Side-chain substitutions in a nanobody directed at a DUF771 protein

The nanobody covers a surface made mostly of loops on the DUF771 domain-containing protein of Ligilactobacillus agilis. This surface offers exposed backbone, a hydrophobic patch and a few charged side chains. The structures and effects described here all come from computational prediction, not measurement.

Target sequence: MDLTVNVDDSHIVELIKREVDKQVKDDLTGITWSFDEFRRYCCGGKARAWVELFVINRFKDEIGDWYVPSSGRGTKIIIFAKPAKEWMEENRNRIDWKRRLPR

Starting nanobody: DVQLQASGGGSVQAGGSLRLSCVASQNDVFSYAAGWYRQVPGSQRERVALIAKARTYYHGSVEGRFTISRDNAKNSIYLQMNNLKPEDSAVYYCRAGSYLKYWGQGTQVTVSS

Computed backbone of the complex, before any changes:
């Protein structure tokens, strides 16, 4: 059954955008992020040192499923995107987002 | 219980090549992330290469010389090591599983001048 609706083109365009956004949301399983991507996607773009101190080091015993540290010069931090996103969504209220780096 | 078996180590002169293999005892162990680490006595293990679903990562000292690859049909990953240098001498370990939780036994690589 089709519902007949008299709508202007801008309303239809907005509905199509919402459906495209739903379809484009990727399953993050197996996807990895750089540390810069994690900071942008999950930490509001907070500086690297801020995220290292108040997120990574603060919760180091909880994040091993998604945080792969650098193993020395010449390697980069690797973040498993799906568990990182899930952990951040569940735990954002345990992070003091107004805290400032020590001088 | 997942087991990872690394092989292919040995002795080679500088400039030579070796190919390491790692075989998993169960299917799909390498489907998400897998990698190679190495360790010299007195140091922590360092990541050499890692292959994820969409990205591949290398230690800067091996980039352009080493290539990680994956063959899911054979439950295997490989490390092709070209233009080997004495500083590449180490025990090499594979690592895999969901979020890299499994380690293989080491295989010794020795590169002589």
């Amino acid at each position: 059954m089709d519902l007949t609706v008299n709508v202007d083109d801008s309303h239809i365009v907005e509905l199509i955008k919402r459906e495209v956004d739903k379809q484009v949301k990727d399953d993050l399983t197996g996807i990895t992020w750089s540390f810069d991507e994690f900071r942008r996607y999950c930490c509001g773009g907070k500086a690297r040192a801020w995220v290292e101190l108040f997120v990574i080091n603060r919760f180091k015993d909880e994040i091993g499923d998604w945080y792969v540290p650098s193993s020395g010069r010449g390697t980069k931090i690797i973040i498993f995107a799906k568990p990182a996103k899930e952990w951040m969504e569940e735990n954002r209220n345990r992070i003091d987002w107004k805290r400032r780096l020590p001088r | 219980d997942v087991q990872l078996q690394a092989s292919g180590g040995g002795s080679v002169q500088a400039g030579g090549s070796l190919r390491l293999s790692c075989v998993a005892s169960q299917n799909d162990v390498f489907s998400y992330a897998a990698g190679w680490y190495r360790q010299v006595p007195g140091s922590q293990r360092e990541r050499v290469a890692l292959i994820a679903k969409a990205r591949t990562y290398y230690h800067g000292s091996v980039e352009g010389r080493f290539t990680i690859s994956r063959d899911n049909a054979k439950n295997s990953i490989y490390l092709q090591m070209n233009n080997l240098k004495p500083e590449d001498s180490a025990v090499y370990y594979c690592r895999a599983g969901s979020y890299l939780k499994y380690w293989g036994q080491g295989t010794q690589v020795t590169v002589s001048s």

Numbering is sequential along each chain and follows no antibody scheme. Initially, the binder's CDR1 and CDR2 meet the target around Thr29 to Thr32, with CDR2 also reaching Glu37, Ile78 and the loop containing Arg73. CDR3 lies against target Phe80 and Pro83. Each round alters the parent sequence, the best design so far, and is compared with it.

1. Ala54Val/His59Gln, both in CDR2, is predicted to boost binding and becomes the parent sequence. Position 54 only grazes target Ile31, before and after. Gln59 gives up histidine's hydrogen bond to the target Arg73 backbone and rests against Arg73 and Thr75, while binder Gly60 loses its bond to target Gly74. Binder Glu46 gains a salt bridge to Arg73, which may outweigh that arginine's new proximity to binder Arg38. Neither substitution can be credited alone.

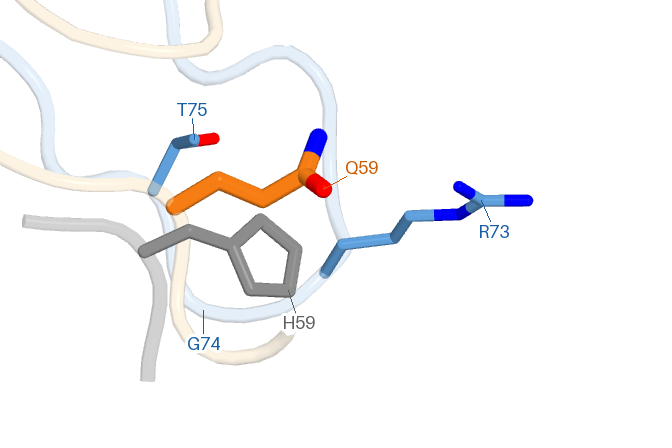
His59Gln is shown beside target Arg73, Gly74 and Thr75, with the old side chain gray, the new one orange and target residues blue. Only one of the repeated predictions is pictured each time, with dashes for its possible hydrogen bonds; some don't hold up in repeat predictions, and the text doesn't count them.

2. With Arg55Lys/Leu100Ile, predicted affinity is much lower. In CDR2, Arg55 forms a salt bridge with target Glu37 and hydrogen-bonds to the target Thr32 backbone; in CDR3, Leu100 contacts target Phe80. The variant cannot be placed reliably. Lysine keeps the charge and isoleucine the hydrophobicity, so shape may matter at one or both sites.

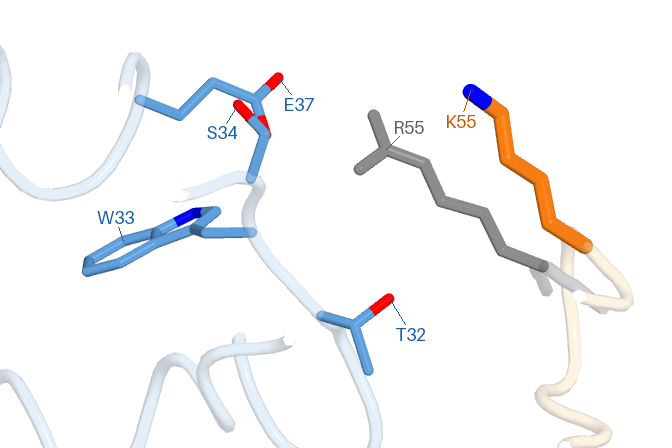
Arg55Lys is laid onto the parent pose near target Thr32, Ser34 and Glu37.

3. Lys53Ser, in CDR2, is predicted to destabilize the complex greatly. Serine still touches target Gly30 and adds a backbone hydrogen bond to it. However, binder Tyr32 loses Gly30, and binder Arg55 loses its bond to target Thr32, suggesting that the long lysine helps position its neighbors.

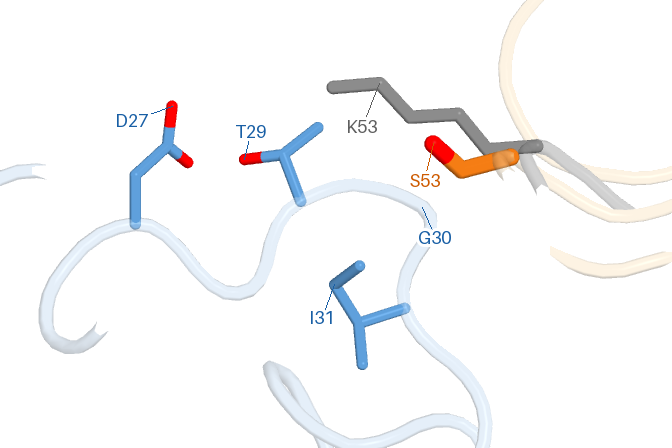
Lys53Ser is shown with target Thr29, Gly30 and Ile31.

4. Tyr99Met, in CDR3, is predicted to diminish binding sharply. Tyrosine lies against target Phe80 and Pro83, whereas methionine keeps Pro83 but trades Phe80 for Asp65. Lost aromatic packing is a plausible cause, despite a new contact between binder Tyr57 and target Thr32.

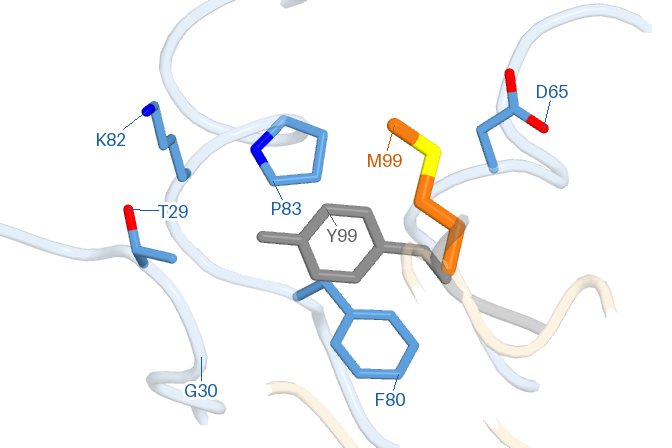
Tyr99Met is shown among target Asp65, Phe80 and Pro83.

5. Predicted affinity is far lower for Leu100Glu. Leucine sits against target Phe80, and the glutamate variant has no dependable binding geometry. A carboxylate is probably costly to bury beside this nonpolar ring.

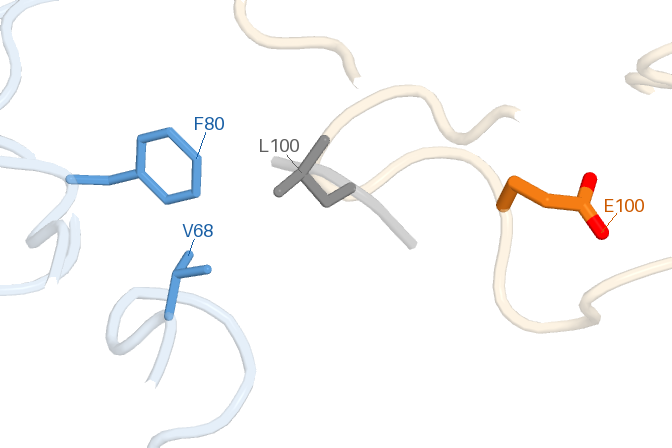
Leu100Glu is overlaid on the parent pose beside target Val68 and Phe80.

6. Tyr57Asp/Gln59Ala, in CDR2, is predicted to destabilize the complex severely. Tyr57 hydrogen-bonds to target Thr32 and touches Ile78; aspartate exchanges both for a bond to the target Lys76 backbone. Ala59 scarcely reaches target Arg73 and Thr75, and binder Arg47 loses target Ile78. Both shorter side chains may leave gaps.

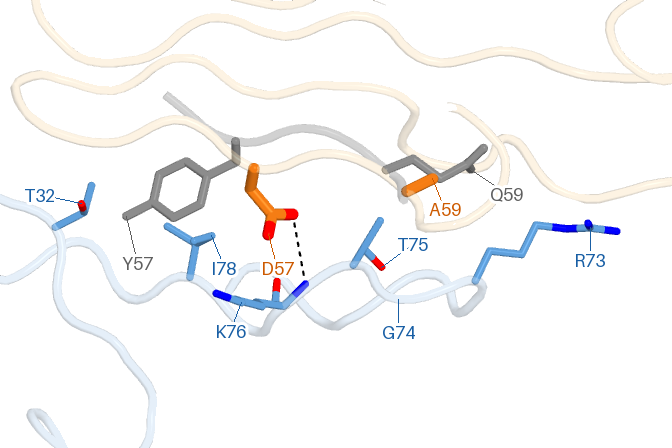
Tyr57Asp/Gln59Ala is shown with target Thr32, Arg73, Thr75, Lys76 and Ile78.

7. Tyr32Ile, in CDR1, is predicted to stabilize the complex and joins the parent sequence. Isoleucine keeps tyrosine's contact with target Thr29 but not Gly30, and binder Tyr57 gains packing against target Thr32. A compact hydrophobic group may fit this edge better, although the contacts do not fully explain the gain.

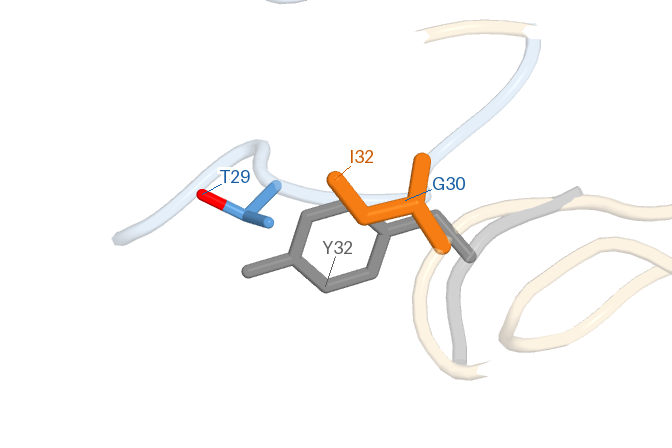
Tyr32Ile is shown beside target Thr29 and Gly30.

8. Ile32Pro/Tyr99Arg is predicted to diminish binding greatly. Proline loses the contact with target Thr29, and arginine leaves target Phe80 and Pro83 for a salt bridge with Asp65. Binder Arg55 also loses its bond to target Thr32. The new charge pair apparently cannot offset these losses.

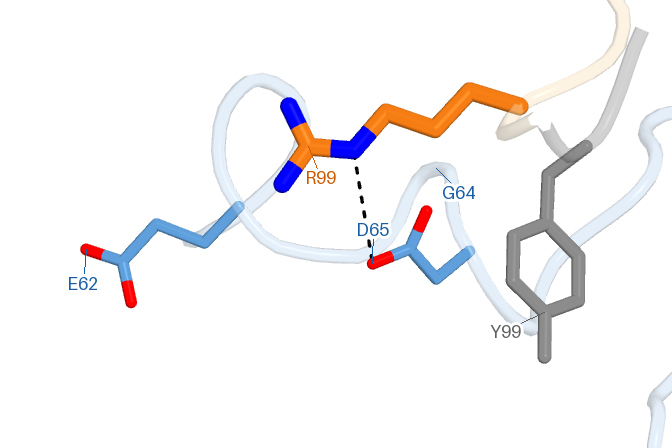
Tyr99Arg is shown near target Glu62, Gly64 and Asp65, with the parent binder laid onto the new pose.

9. For Tyr99Asn, predicted affinity is much lower. No credible complex emerges to show what replaces tyrosine's contacts with target Phe80 and Pro83. A small polar amide probably cannot cover these rings, consistent with the need for an aromatic group suggested by methionine.

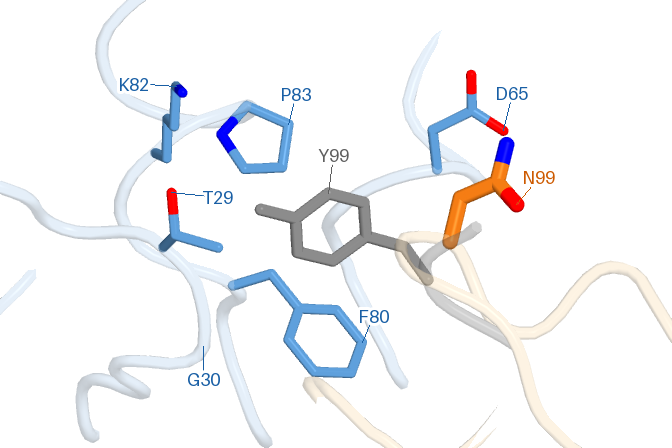
Tyr99Asn is overlaid on the parent pose near target Asp65, Phe80 and Pro83.

10. Ala52Tyr/Leu100Phe is predicted to destabilize the complex greatly. Ala52, in CDR2, lightly brushes target Gly30 and Thr32, while Leu100 meets target Phe80. The variant's placement is uncertain, and either added ring might crowd the interface.

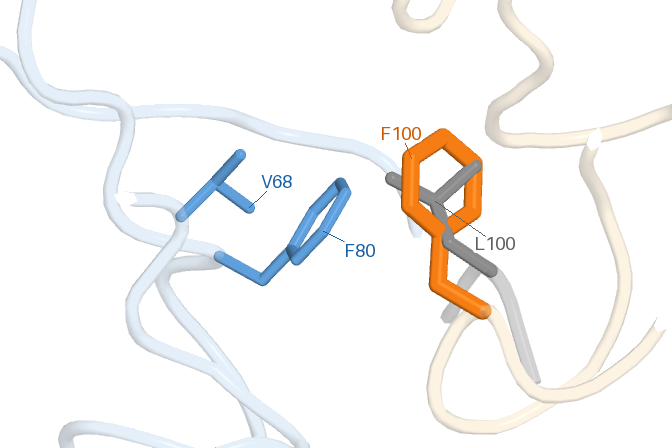
Leu100Phe is laid onto the parent pose beside target Val68 and Phe80.

11. Ile32Phe/Leu50Tyr is predicted to diminish binding severely. The parent contacts target Thr29 through Ile32 and target Ile78 through Leu50 in CDR2, but the variant has no reliable orientation. Since position 32 has already accommodated tyrosine, crowding at position 50 seems the likelier, though untested, cause.

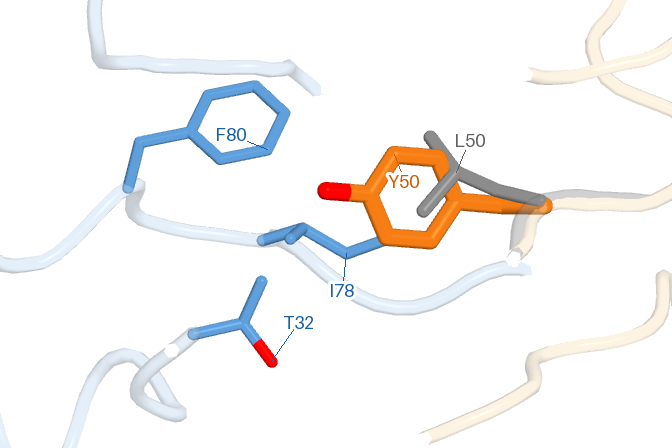
Leu50Tyr is overlaid on the parent pose among target Thr32, Ile78 and Phe80.

12. Tyr58Phe, in CDR2, leaves predicted affinity essentially unchanged and is not carried forward. Tyrosine only skims target Gly74, and phenylalanine makes no consistent contact, so the hydroxyl appears dispensable.

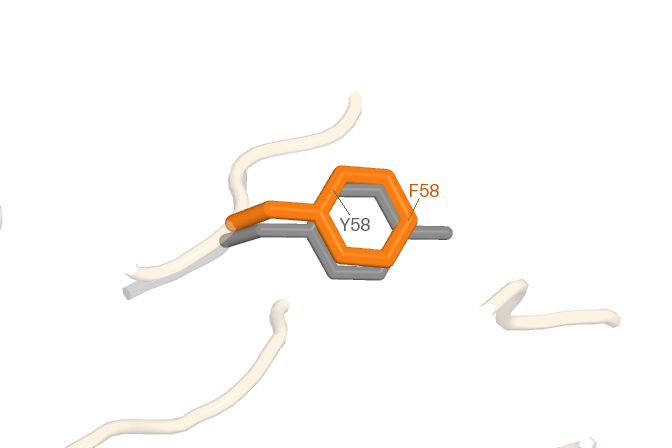
Tyr58Phe is shown with no target residue near enough to draw.

13. Predicted affinity is far lower with Arg55Leu/Tyr99Gly, and the binding arrangement becomes uncertain. Leucine cannot reproduce arginine's polar links to target Glu37 and Thr32, and glycine has no side chain to cover target Phe80 and Pro83. Either loss could be responsible.

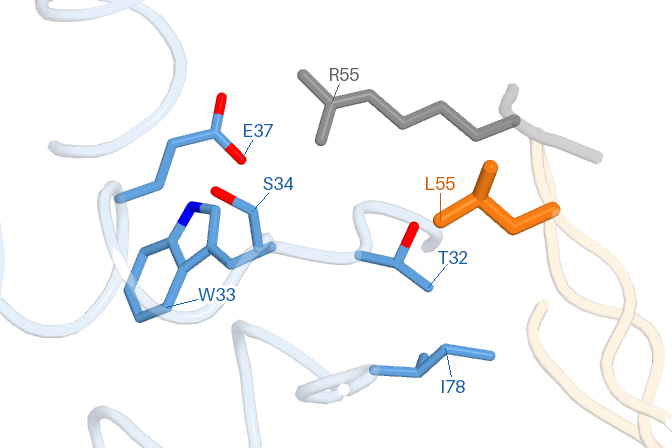
Arg55Leu is shown with target Thr32, Glu37 and Ile78.

14. Lys53Gly/Gln59Ala is predicted to destabilize the complex markedly. In this parent, Lys53 touches target Gly30 and shares a backbone hydrogen bond with it, while Gln59 meets target Arg73 and Thr75. No trustworthy arrangement is obtained for the variant, perhaps because trimming both side chains removes support from CDR2.

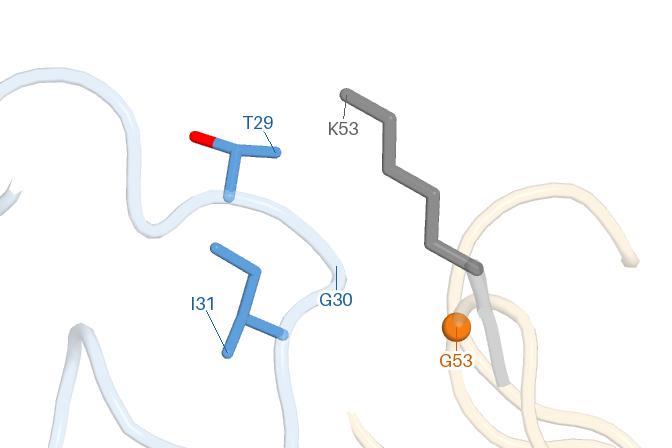
Lys53Gly is shown beside target Thr29, Gly30 and Ile31.

15. Gln59Val is predicted to diminish binding sharply. Valine keeps target Thr75 but contacts Gly74 in place of Arg73. Binder Gly60 loses the backbone hydrogen bond it makes to Arg73 in this parent, and easing the like-charge approach of binder Arg38 does not compensate. A short, branched, nonpolar side chain seems ill-suited to this loop.

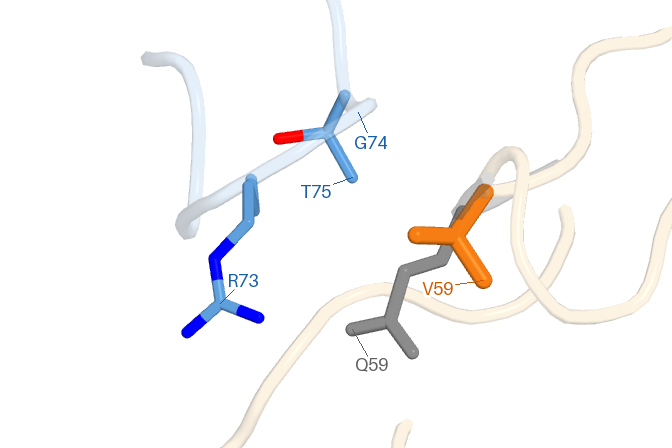
Gln59Val is shown against target Arg73, Gly74 and Thr75.

16. With Tyr57Asn, predicted affinity is much lower. Asparagine retains contact with target Ile78 but loses both the hydrogen bond and the packing with target Thr32. Tyrosine's length and hydroxyl probably let it bridge the two.

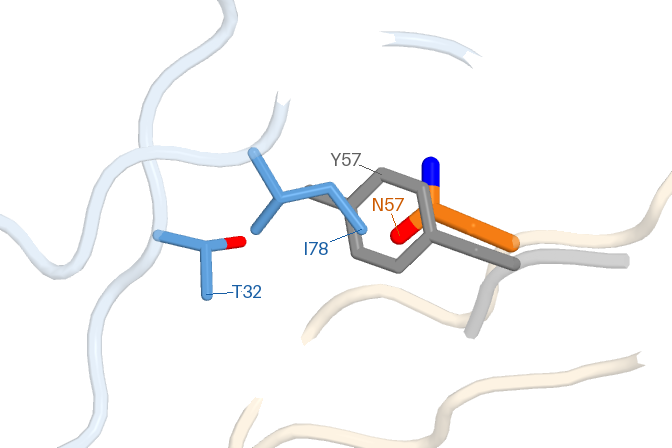
Tyr57Asn is shown with target Thr32 and Ile78.

17. Ile32Gly is predicted to diminish binding. Isoleucine's contact with target Thr29 disappears and nothing steady replaces it. Some side-chain bulk seems useful here, and glycine may also loosen CDR1.

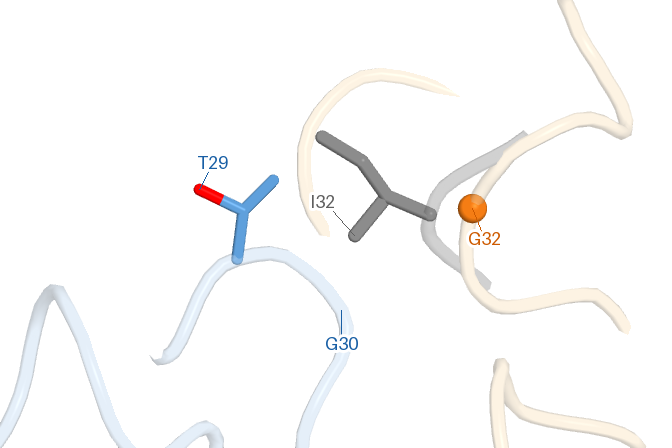
Ile32Gly is shown near target Thr29 and Gly30.

18. Tyr57Leu/Tyr58Leu is predicted to destabilize the complex greatly, leaving no well-supported placement. Leu57 cannot supply tyrosine's hydrogen bond to target Thr32. Tyr58 merely grazes target Gly74, but its ring could support CDR2, so the two effects cannot be separated.

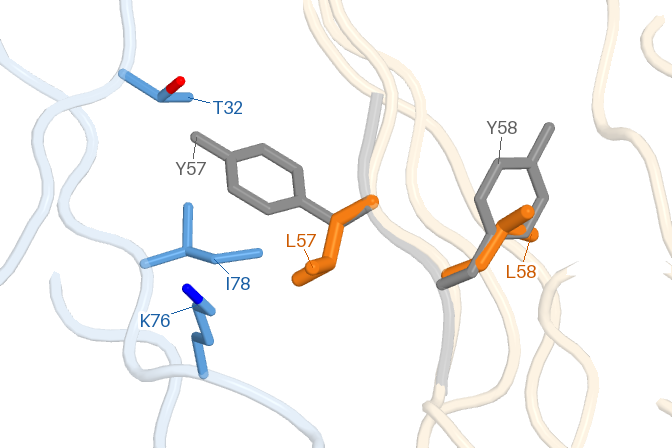
Tyr57Leu/Tyr58Leu is laid onto the parent pose near target Thr32, Lys76 and Ile78.

The best design overall is that of round 7, carrying Tyr32Ile/Ala54Val/His59Gln. Its predicted affinity is higher than that of the starting nanobody, and its interface is modelled with confidence.

Final sequence: DVQLQASGGGSVQAGGSLRLSCVASQNDVFSIAAGWYRQVPGSQRERVALIAKVRTYYQGSVEGRFTISRDNAKNSIYLQMNNLKPEDSAVYYCRAGSYLKYWGQGTQVTVSS

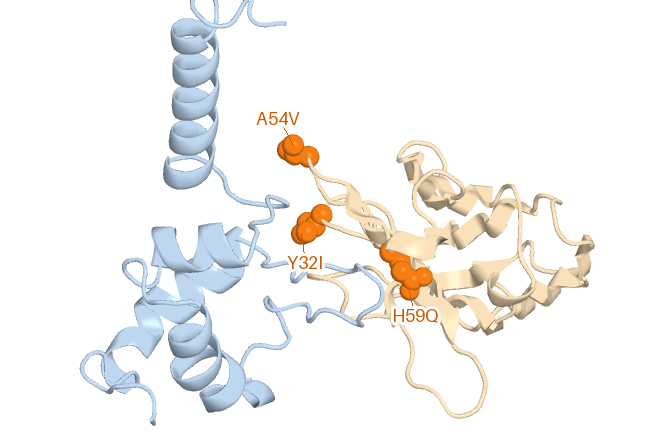
The final complex is shown with the target pale blue, the binder pale orange and the side chains that differ from the start as orange spheres.

Against this target, the predictions favor nonpolar cover for Phe80 and Pro83, provided by aromatic Tyr99 and aliphatic Leu100 of the binder. They favor a long hydrogen-bonding aromatic, Tyr57, spanning target Thr32 and Ile78. At the edges, they prefer compact, hydrophobic Ile32 against target Thr29, long Lys53 beside target Gly30, and polar Gln59 along target Arg73 and Thr75.

Binder Arg55, paired with target Glu37, and Leu50, against target Ile78, also appear worth keeping, although each is changed only alongside another residue. The framework contributes through Glu46, paired with target Arg73, and Arg47, bonded to the target backbone at Pro69, Ser71 and Lys76; neither is varied.

The predictions disfavor a carboxylate beside target Phe80, shortening binder positions 53, 57 or 59, and removing the ring at 99. Added bulk at 50, 52 or 100 is suspect, on evidence from paired substitutions only. In these models, a new hydrogen bond or salt bridge is no reason to give up the packing around target Phe80, Thr32 and Ile78.